Student: The target is a dinitrogenase iron-molybdenum cofactor biosynthesis domain-containing protein, with this sequence: MKVAFPTEDGKTVSKHFGRSNYFLIYDTETKEKKLVENPHGKQRDVMGHVKLLKLLLKEGVSKVVCWNIGMRMREDLKEAGIKVELTDELDIPKCLGDKT

The starting nanobody, numbered sequentially along its chain, is: QVQLVESGGGSVQAGGSLRLSCAASGYTDSIFAVAWFRQAPGKGDERVAVIQIRGGYENYADSVKGRFTISQDNAKNTVYLQMNSLKPEDTALYYCASAVEIRRGTIIFNWGQGTQVTVSS

Predicted starting complex, target first:
Amino acid sequence: MKVAFPTEDGKTVSKHFGRSNYFLIYDTETKEKKLVENPHGKQRDVMGHVKLLKLLLKEGVSKVVCWNIGMRMREDLKEAGIKVELTDELDIPKCLGDKT
Amino acid sequence: QVQLVESGGGSVQAGGSLRLSCAASGYTDSIFAVAWFRQAPGKGDERVAVIQIRGGYENYADSVKGRFTISQDNAKNTVYLQMNSLKPEDTALYYCASAVEIRRGTIIFNWGQGTQVTVSS
Repeated sequence: MKVAFPTEDGKTVSKHFGRSNYFLIYDTETKEKKLVENPHGKQRDVMGHVKLLKLLLKEGVSKVVCWNIGMRMREDLKEAGIKVELTDELDIPKCLGDKT
Repeated sequence: QVQLVESGGGSVQAGGSLRLSCAASGYTDSIFAVAWFRQAPGKGDERVAVIQIRGGYENYADSVKGRFTISQDNAKNTVYLQMNSLKPEDTALYYCASAVEIRRGTIIFNWGQGTQVTVSS
């Protein structure tokens, strides 16, 4: 399955899910990591929820791991079949159980 | 409003194939994605496939990759799920959902009632 983490640097979970500049997408089957730009980003575009959902669906994301998320975005993700997991662990390698 | 009607379910032996249809009516021009979900007894809902209507991008759950194919026929406002090499584990109520943009940044989801698929060993 594919898991997305909001991030600024590919290494730490951003505390702002919808406002991070990137997502790190991790494929648990292949162990591949992909850093993608967040179309919602800094610009607070009113279309940002749709653009973000389209990105996550295009990448095949089935779970998001984040520190915090807005209630409307969490509902949209749930309705789209994307699980939301909240975490206090901000080190992405630790979230993955990575042995790097 | 978008209404979704599933069809094509039924009983089949393991190794068999079925094709499900998800026919959409209403404000179909605003649909940007359609997904197939399944609900098996004693399990939570699983999104098995999704297609983005205008981009054509498809994605599948790991459990069905290589066996299931999602597709669209825009002239009929219909999305299909071709299910091959069926297993008893695929037994579930299959239903489709549409994601609709109804105004700037607002997403509405619509759900069909579902069609039963039963795979016997």

Tutor: Every structure and binding outcome here is computed, not measured.

Student: What happens when the binder's phenylalanine 109 is changed to leucine?

Tutor: It ranks far worse than the starting design, our parent for now. Phe109, in the CDR3 loop, lies against Asp76, Glu79 and Ala80 on a target helix. With leucine there is no reliable predicted complex, which suggests that the broad ring matters here.

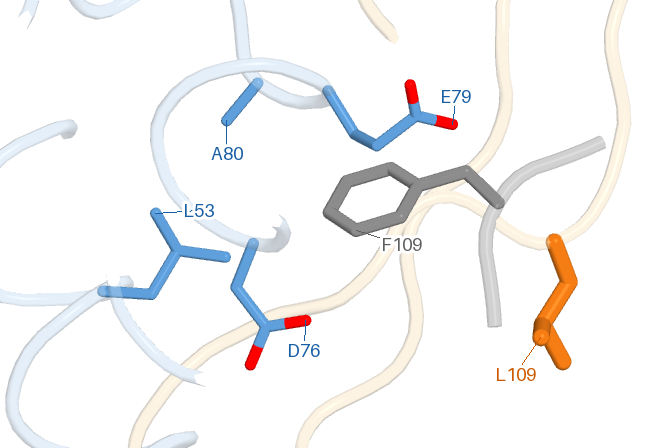
Phenylalanine 109 to leucine, overlaid on the parent's pose by target Asp76, Glu79 and Ala80, with the old side chain gray, the new one orange and target residues blue, as in every close-up. The close-ups each come from a single predicted structure, whose polar contacts are dashed; the discussion ignores those that don't recur across predictions.

Student: What about tyrosine 57 to isoleucine with arginine 104 to glycine?

Tutor: The pair scores below the parent. Tyr57 in CDR2 rests on target Lys58, while Arg104 in CDR3 only grazes target Val46. The variant's placement is uncertain, and the two effects cannot be separated.

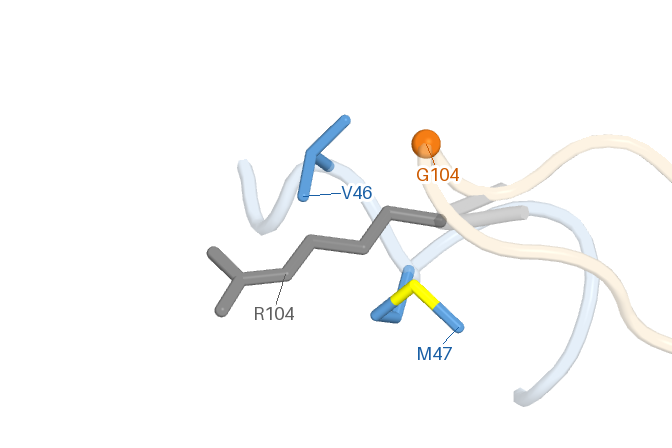
Arginine 104 to glycine, near target Val46 and Met47.

Student: And the binder's valine 50 to lysine, with arginine 104 to valine?

Tutor: That ranks far worse. The binder's Val50, in CDR2, just brushes target Leu57. A long, charged lysine may sit poorly beside that hydrophobic residue, but with two mutations and no dependable pose, this is a guess.

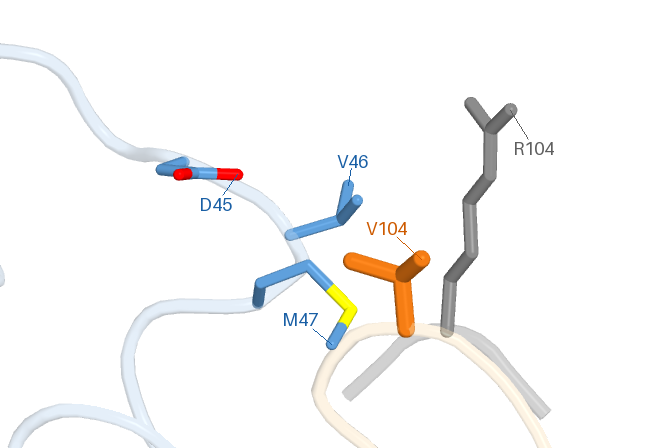
Arginine 104 to valine, set on the parent's pose near target Asp45, Val46 and Met47.

Student: How do tyrosine 57 to aspartate and asparagine 59 to lysine fare together?

Tutor: They score far below the parent, without a convincing pose. Asn59 in CDR2 hydrogen-bonds to the backbone of target Leu57 and Lys58 and rests on Gly60, where a helix ends. Lysine probably cannot copy the short amide's geometry, though Tyr57's ring is lost at the same time.

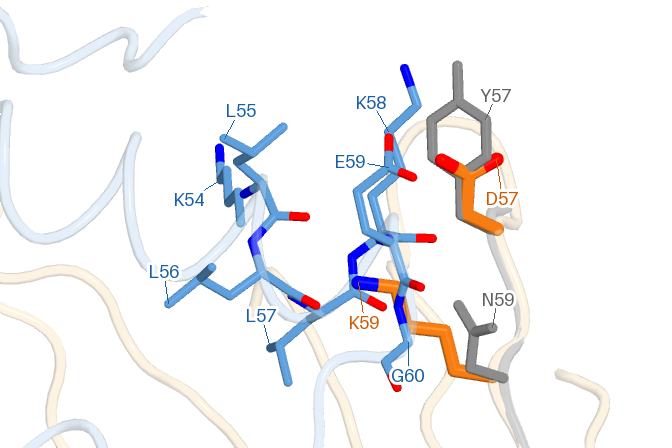
Tyrosine 57 to aspartate and asparagine 59 to lysine, overlaid on the parent's pose by target Leu57, Lys58 and Gly60.

Student: What does phenylalanine 109 to histidine do?

Tutor: It ranks far worse, and the complex is no longer well defined. Histidine keeps a flat ring, but a smaller, more polar one, presumably less suited to covering target Ala80 and the carbon portions of Asp76 and Glu79.

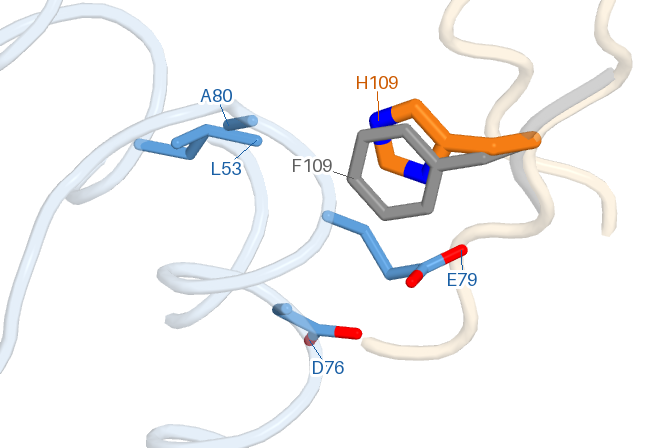
Phenylalanine 109 to histidine, placed on the parent's pose by target Asp76, Glu79 and Ala80.

Student: How about phenylalanine 32 to isoleucine?

Tutor: The mutant scores far below the parent. Phe32 in CDR1 covers Val50, Leu53 and Lys54, a largely hydrophobic face of a target helix. Isoleucine gives no trustworthy pose. It is hydrophobic too, so the ring's reach and shape are probably what count.

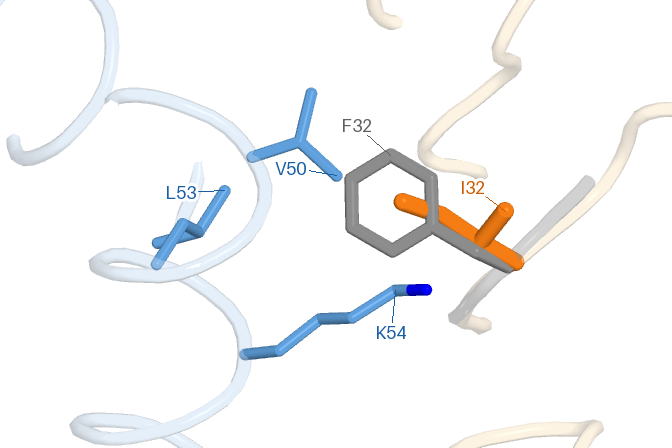
Phenylalanine 32 to isoleucine, overlaid on the parent's pose by target Val50, Leu53 and Lys54.

Student: And phenylalanine 109 to tyrosine?

Tutor: It ranks far worse, with the binder's position unresolved. Tyrosine adds only a hydroxyl, so perhaps the site against the target helix lacks room for it, or a partner to hydrogen-bond with it.

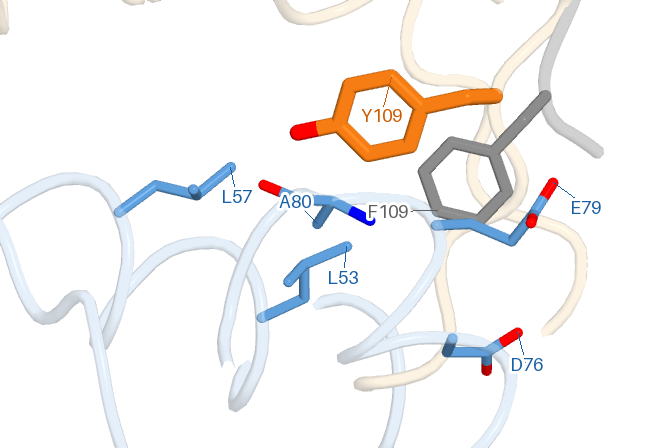
Tyrosine replacing phenylalanine 109, set on the parent's pose among target Leu53, Leu57, Asp76, Glu79 and Ala80.

Student: What comes of phenylalanine 109 to serine?

Tutor: This also scores far below the parent, and no firm pose emerges. Small, polar serine would leave bare most of the target surface that Phe109 covers. Taken together, the substitutions point to a need for both the ring's size and its nonpolar character.

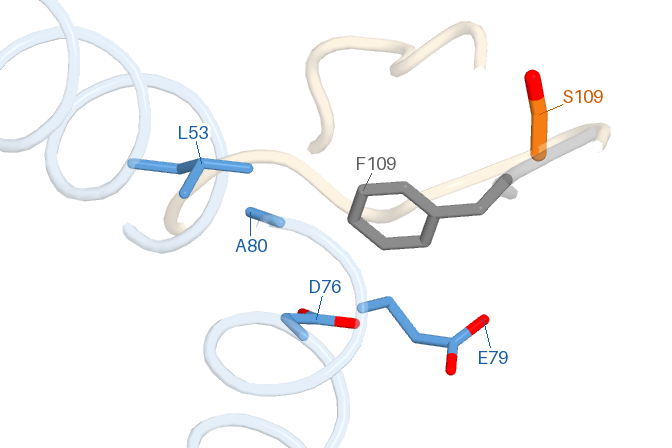
Phenylalanine 109 to serine, overlaid on the parent's pose near target Asp76, Glu79 and Ala80.

Student: What about glutamate 101 to tryptophan?

Tutor: It ranks far worse. Glu101 in CDR3 lies against target Met47 and Val50. Those hydrophobic neighbors might seem to invite tryptophan, yet the variant cannot be placed reliably. The rigid ring may be too bulky, or the negative charge may be missed.

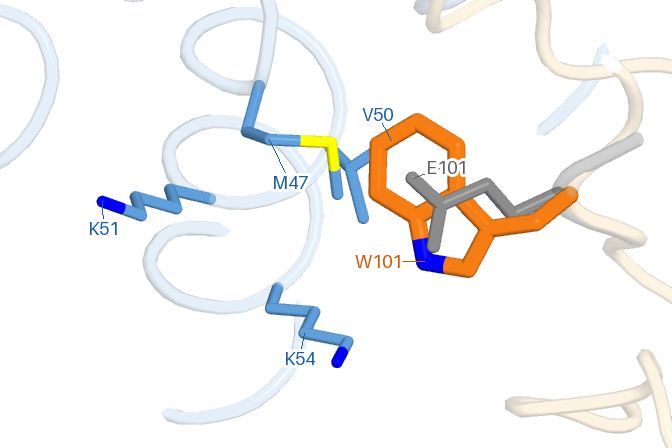
Glutamate 101 to tryptophan, placed on the parent's pose by target Met47, Val50 and Lys54.

Student: Suppose the binder takes valine 50 to alanine, glutamate 101 to leucine and glycine 105 to phenylalanine?

Tutor: The trio scores far below the parent. Gly105 in CDR3 skims target Val46, Met47, His49, Val50 and Arg72, so a large ring could crowd that spot. But Glu101's charge is gone too, the binder's Val50 shrinks, and there is no credible pose to sort out the causes.

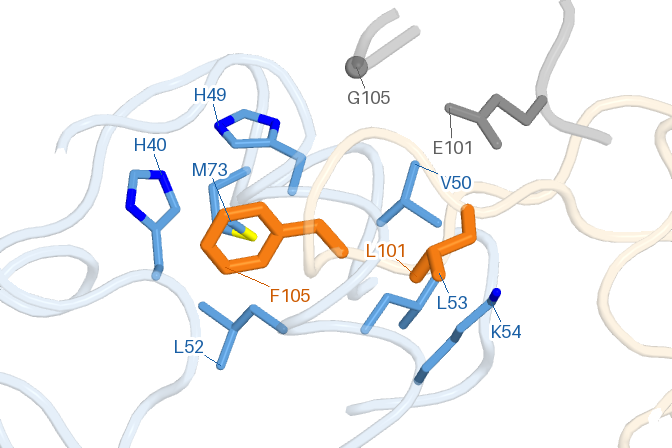
Glycine 105 to phenylalanine and glutamate 101 to leucine, overlaid on the parent's pose near target His49, Val50, Leu53 and Lys54.

Student: And the binder's valine 50 to tyrosine, tyrosine 57 to phenylalanine and arginine 104 to serine?

Tutor: Together they rank far worse, leaving the docking uncertain. Position 57 loses only a hydroxyl and 104 had little contact, so extra bulk beside target Leu57 is a plausible cause, though it is not tested alone.

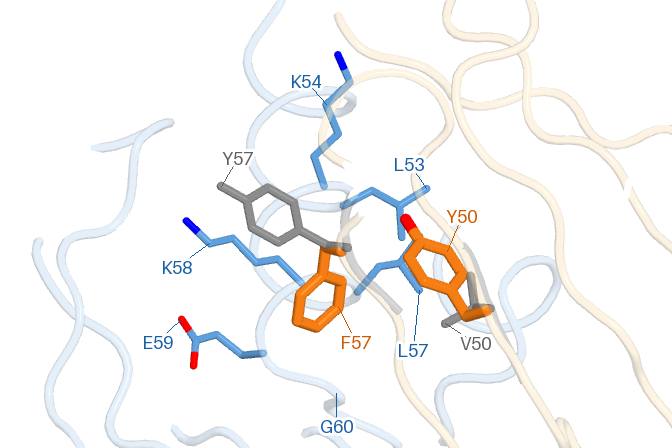
Binder valine 50 to tyrosine and tyrosine 57 to phenylalanine, set on the parent's pose by target Lys54, Leu57 and Lys58.

Student: How do arginine 104 to threonine and threonine 106 to glycine fare?

Tutor: They score above the parent, and this variant becomes the new parent. Thr104 grazes target Val46 just as arginine did. Position 106 goes from no steady contact to a light touch on target Val50, while the binder's Gln52 stops packing against target Lys54. These contacts do not explain the gain. Glycine may let CDR3 bend more comfortably, but neither mutation is isolated.

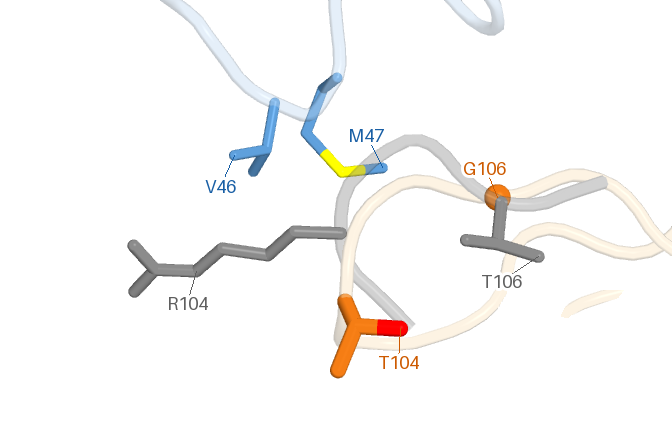
Arginine 104 to threonine and threonine 106 to glycine, near target Val46 and Met47.

Student: What does glutamate 101 to tryptophan do in this parent?

Tutor: Again it ranks far worse, with no dependable pose. Here Glu101 forms a salt bridge with target Lys54 as well as lying on Met47 and Val50. Tryptophan cannot make that charge pair, which supports the idea that a flexible acid suits the site.

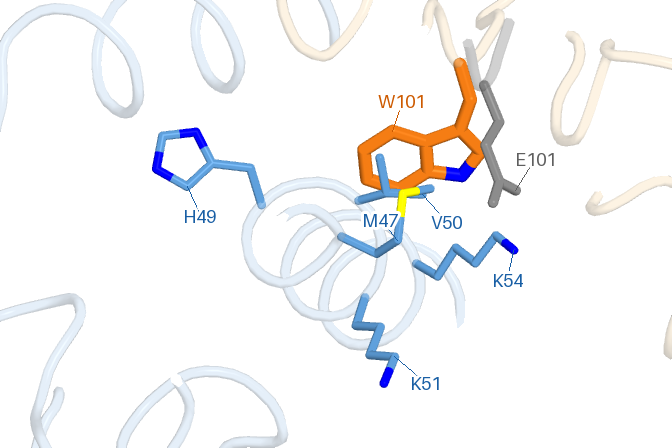
Glutamate 101 to tryptophan, overlaid on the parent's pose by target Met47, Val50 and Lys54.

Student: And tyrosine 57 to leucine?

Tutor: It scores far below the parent. Tyr57 rests on target Lys58, and with leucine the complex becomes uncertain. Leucine could in principle lie along a lysine's carbon chain too, so that contact alone does not explain so large a drop.

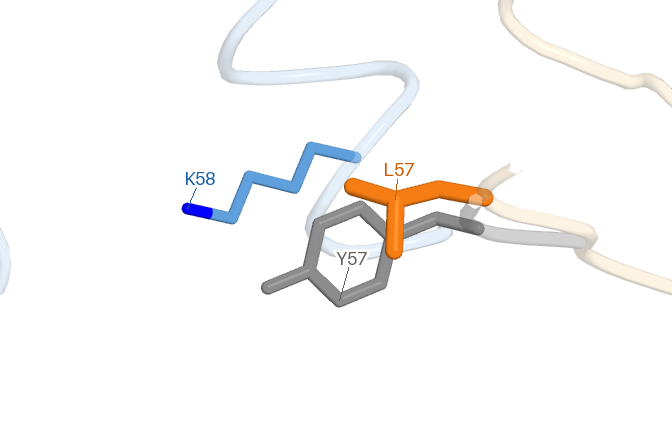
Tyrosine 57 to leucine, beside target Lys58.

Student: What about glutamine 52 to methionine?

Tutor: It ranks better and is carried forward. Gln52 in CDR2 hydrogen-bonds to the backbone of target Lys54 and leans on Lys58. Methionine gives up that bond but nestles against Lys54, Leu57 and Lys58. Lysine is charged only at its tip, so the two stems and the leucine offer a nonpolar patch. Covering it apparently outweighs the lost hydrogen bond.

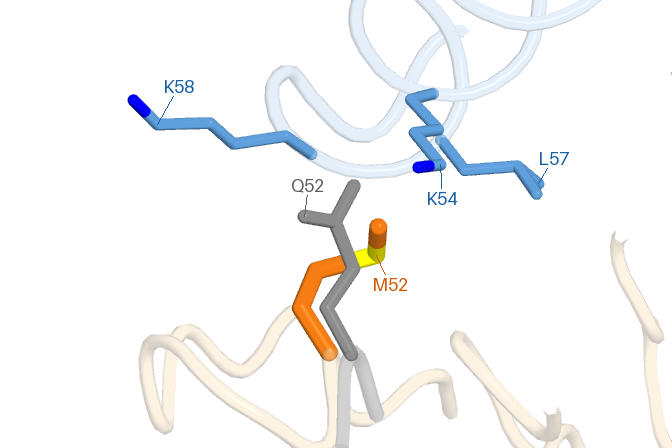
Glutamine 52 to methionine, against target Lys54, Leu57 and Lys58.

Student: How about glycine 55 to aspartate, tyrosine 57 to threonine and glycine 105 to aspartate?

Tutor: This set scores above the parent, and all three mutations are kept. Position 55 in CDR2, previously without steady contact, now makes a salt bridge with target Lys58. Thr57 still rests on that lysine, so a ring is not essential in this setting. The binder's Phe32 also gains packing on target Val50.

Where Gly105 only brushed target Val46 and Met47, Asp105 packs against both and His49. It hydrogen-bonds to the backbone of target Gly48, His49 and Val50, and its own backbone bonds to target Arg72. The first turn of a helix has unpaired backbone NH groups, and aspartate is well suited to capping them. Both acids plausibly help, but no mutation can be credited alone.

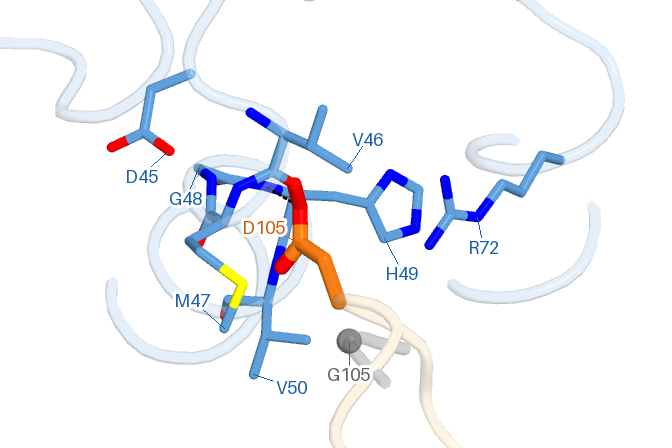
Glycine 105 to aspartate, by target Val46, Met47, Gly48, His49, Val50 and Arg72.

Student: What does phenylalanine 109 to leucine do in this parent?

Tutor: It ranks far worse, although this time there is a pose to read. Leu109 keeps contact with target Glu79 but loses Asp76 and Ala80. The binder's Phe32 trades target Val50 for Leu57, and Thr104's backbone gains a hydrogen bond to target Arg72. These shifts apparently do not make up for the ring's coverage.

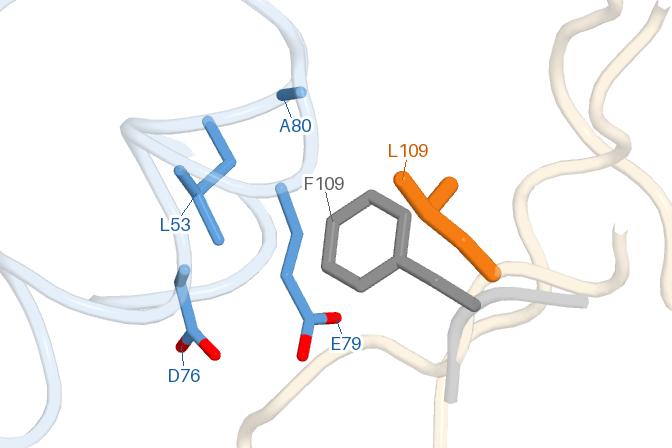
Phenylalanine 109 to leucine, near target Leu53, Asp76, Glu79 and Ala80.

Student: And alanine 33 to valine, asparagine 59 to leucine and threonine 104 to tryptophan?

Tutor: The combination scores below the parent. Val33 in CDR1 turns a light touch on target Leu57 into packing, and Asp105 adds contact with target Gly48. Trp104 only grazes target Arg72, as threonine did. Leu59 lies on target Lys58 and Gly60 but loses asparagine's backbone hydrogen bonds, and the binder's Arg47 stops packing on target Gly81. The lost bonds are a likely cost, though the mutations are not separated.

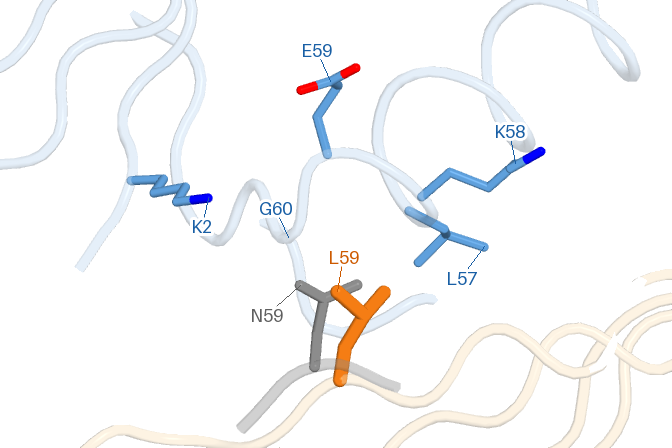
Asparagine 59 to leucine, beside target Leu57, Lys58 and Gly60.

Student: Which design is best overall?

Tutor: The one carrying Met52, Asp55, Thr57, Thr104, Asp105 and Gly106. It ranks far better than the start and has a confidently predicted interface. Its sequence is: QVQLVESGGGSVQAGGSLRLSCAASGYTDSIFAVAWFRQAPGKGDERVAVIMIRDGTENYADSVKGRFTISQDNAKNTVYLQMNSLKPEDTALYYCASAVEIRTDGIIFNWGQGTQVTVSS

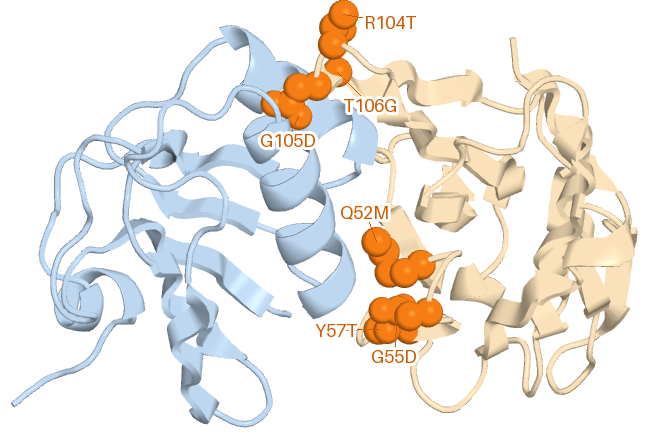
The final complex, with the target pale blue, the binder pale orange and side chains that differ from the start as orange spheres.

Student: So what does this target want from a binder?

Tutor: The predictions favor nonpolar cover on two target helices. On the binder, that means Phe109 against Asp76, Glu79 and Ala80, Phe32 against Val50 and Lys54, Ile107 against Val50 and Leu53, and Met52 across Lys54, Leu57 and Lys58.

Around these, they favor acids and polar groups with definite partners: Glu101 with target Lys54, Asp55 with target Lys58, Asp105 at the start of that helix and Asn59 at its end. The binder's framework also takes part, though it goes untested. Arg47 bonds to the target backbone at Val61 and Ala80, Phe37 and Trp111 pack around target Glu79 to Gly81, and Asp62 bonds to the backbone of target Met1 despite sitting near the like-charged Glu29.

On the binder, the predictions argue against replacing Phe109, even with tyrosine, and against isoleucine at 32, tryptophan at 101 or leucine at 57. Changes at 50 and 59 appear only in combinations that rank worse, so they warrant caution.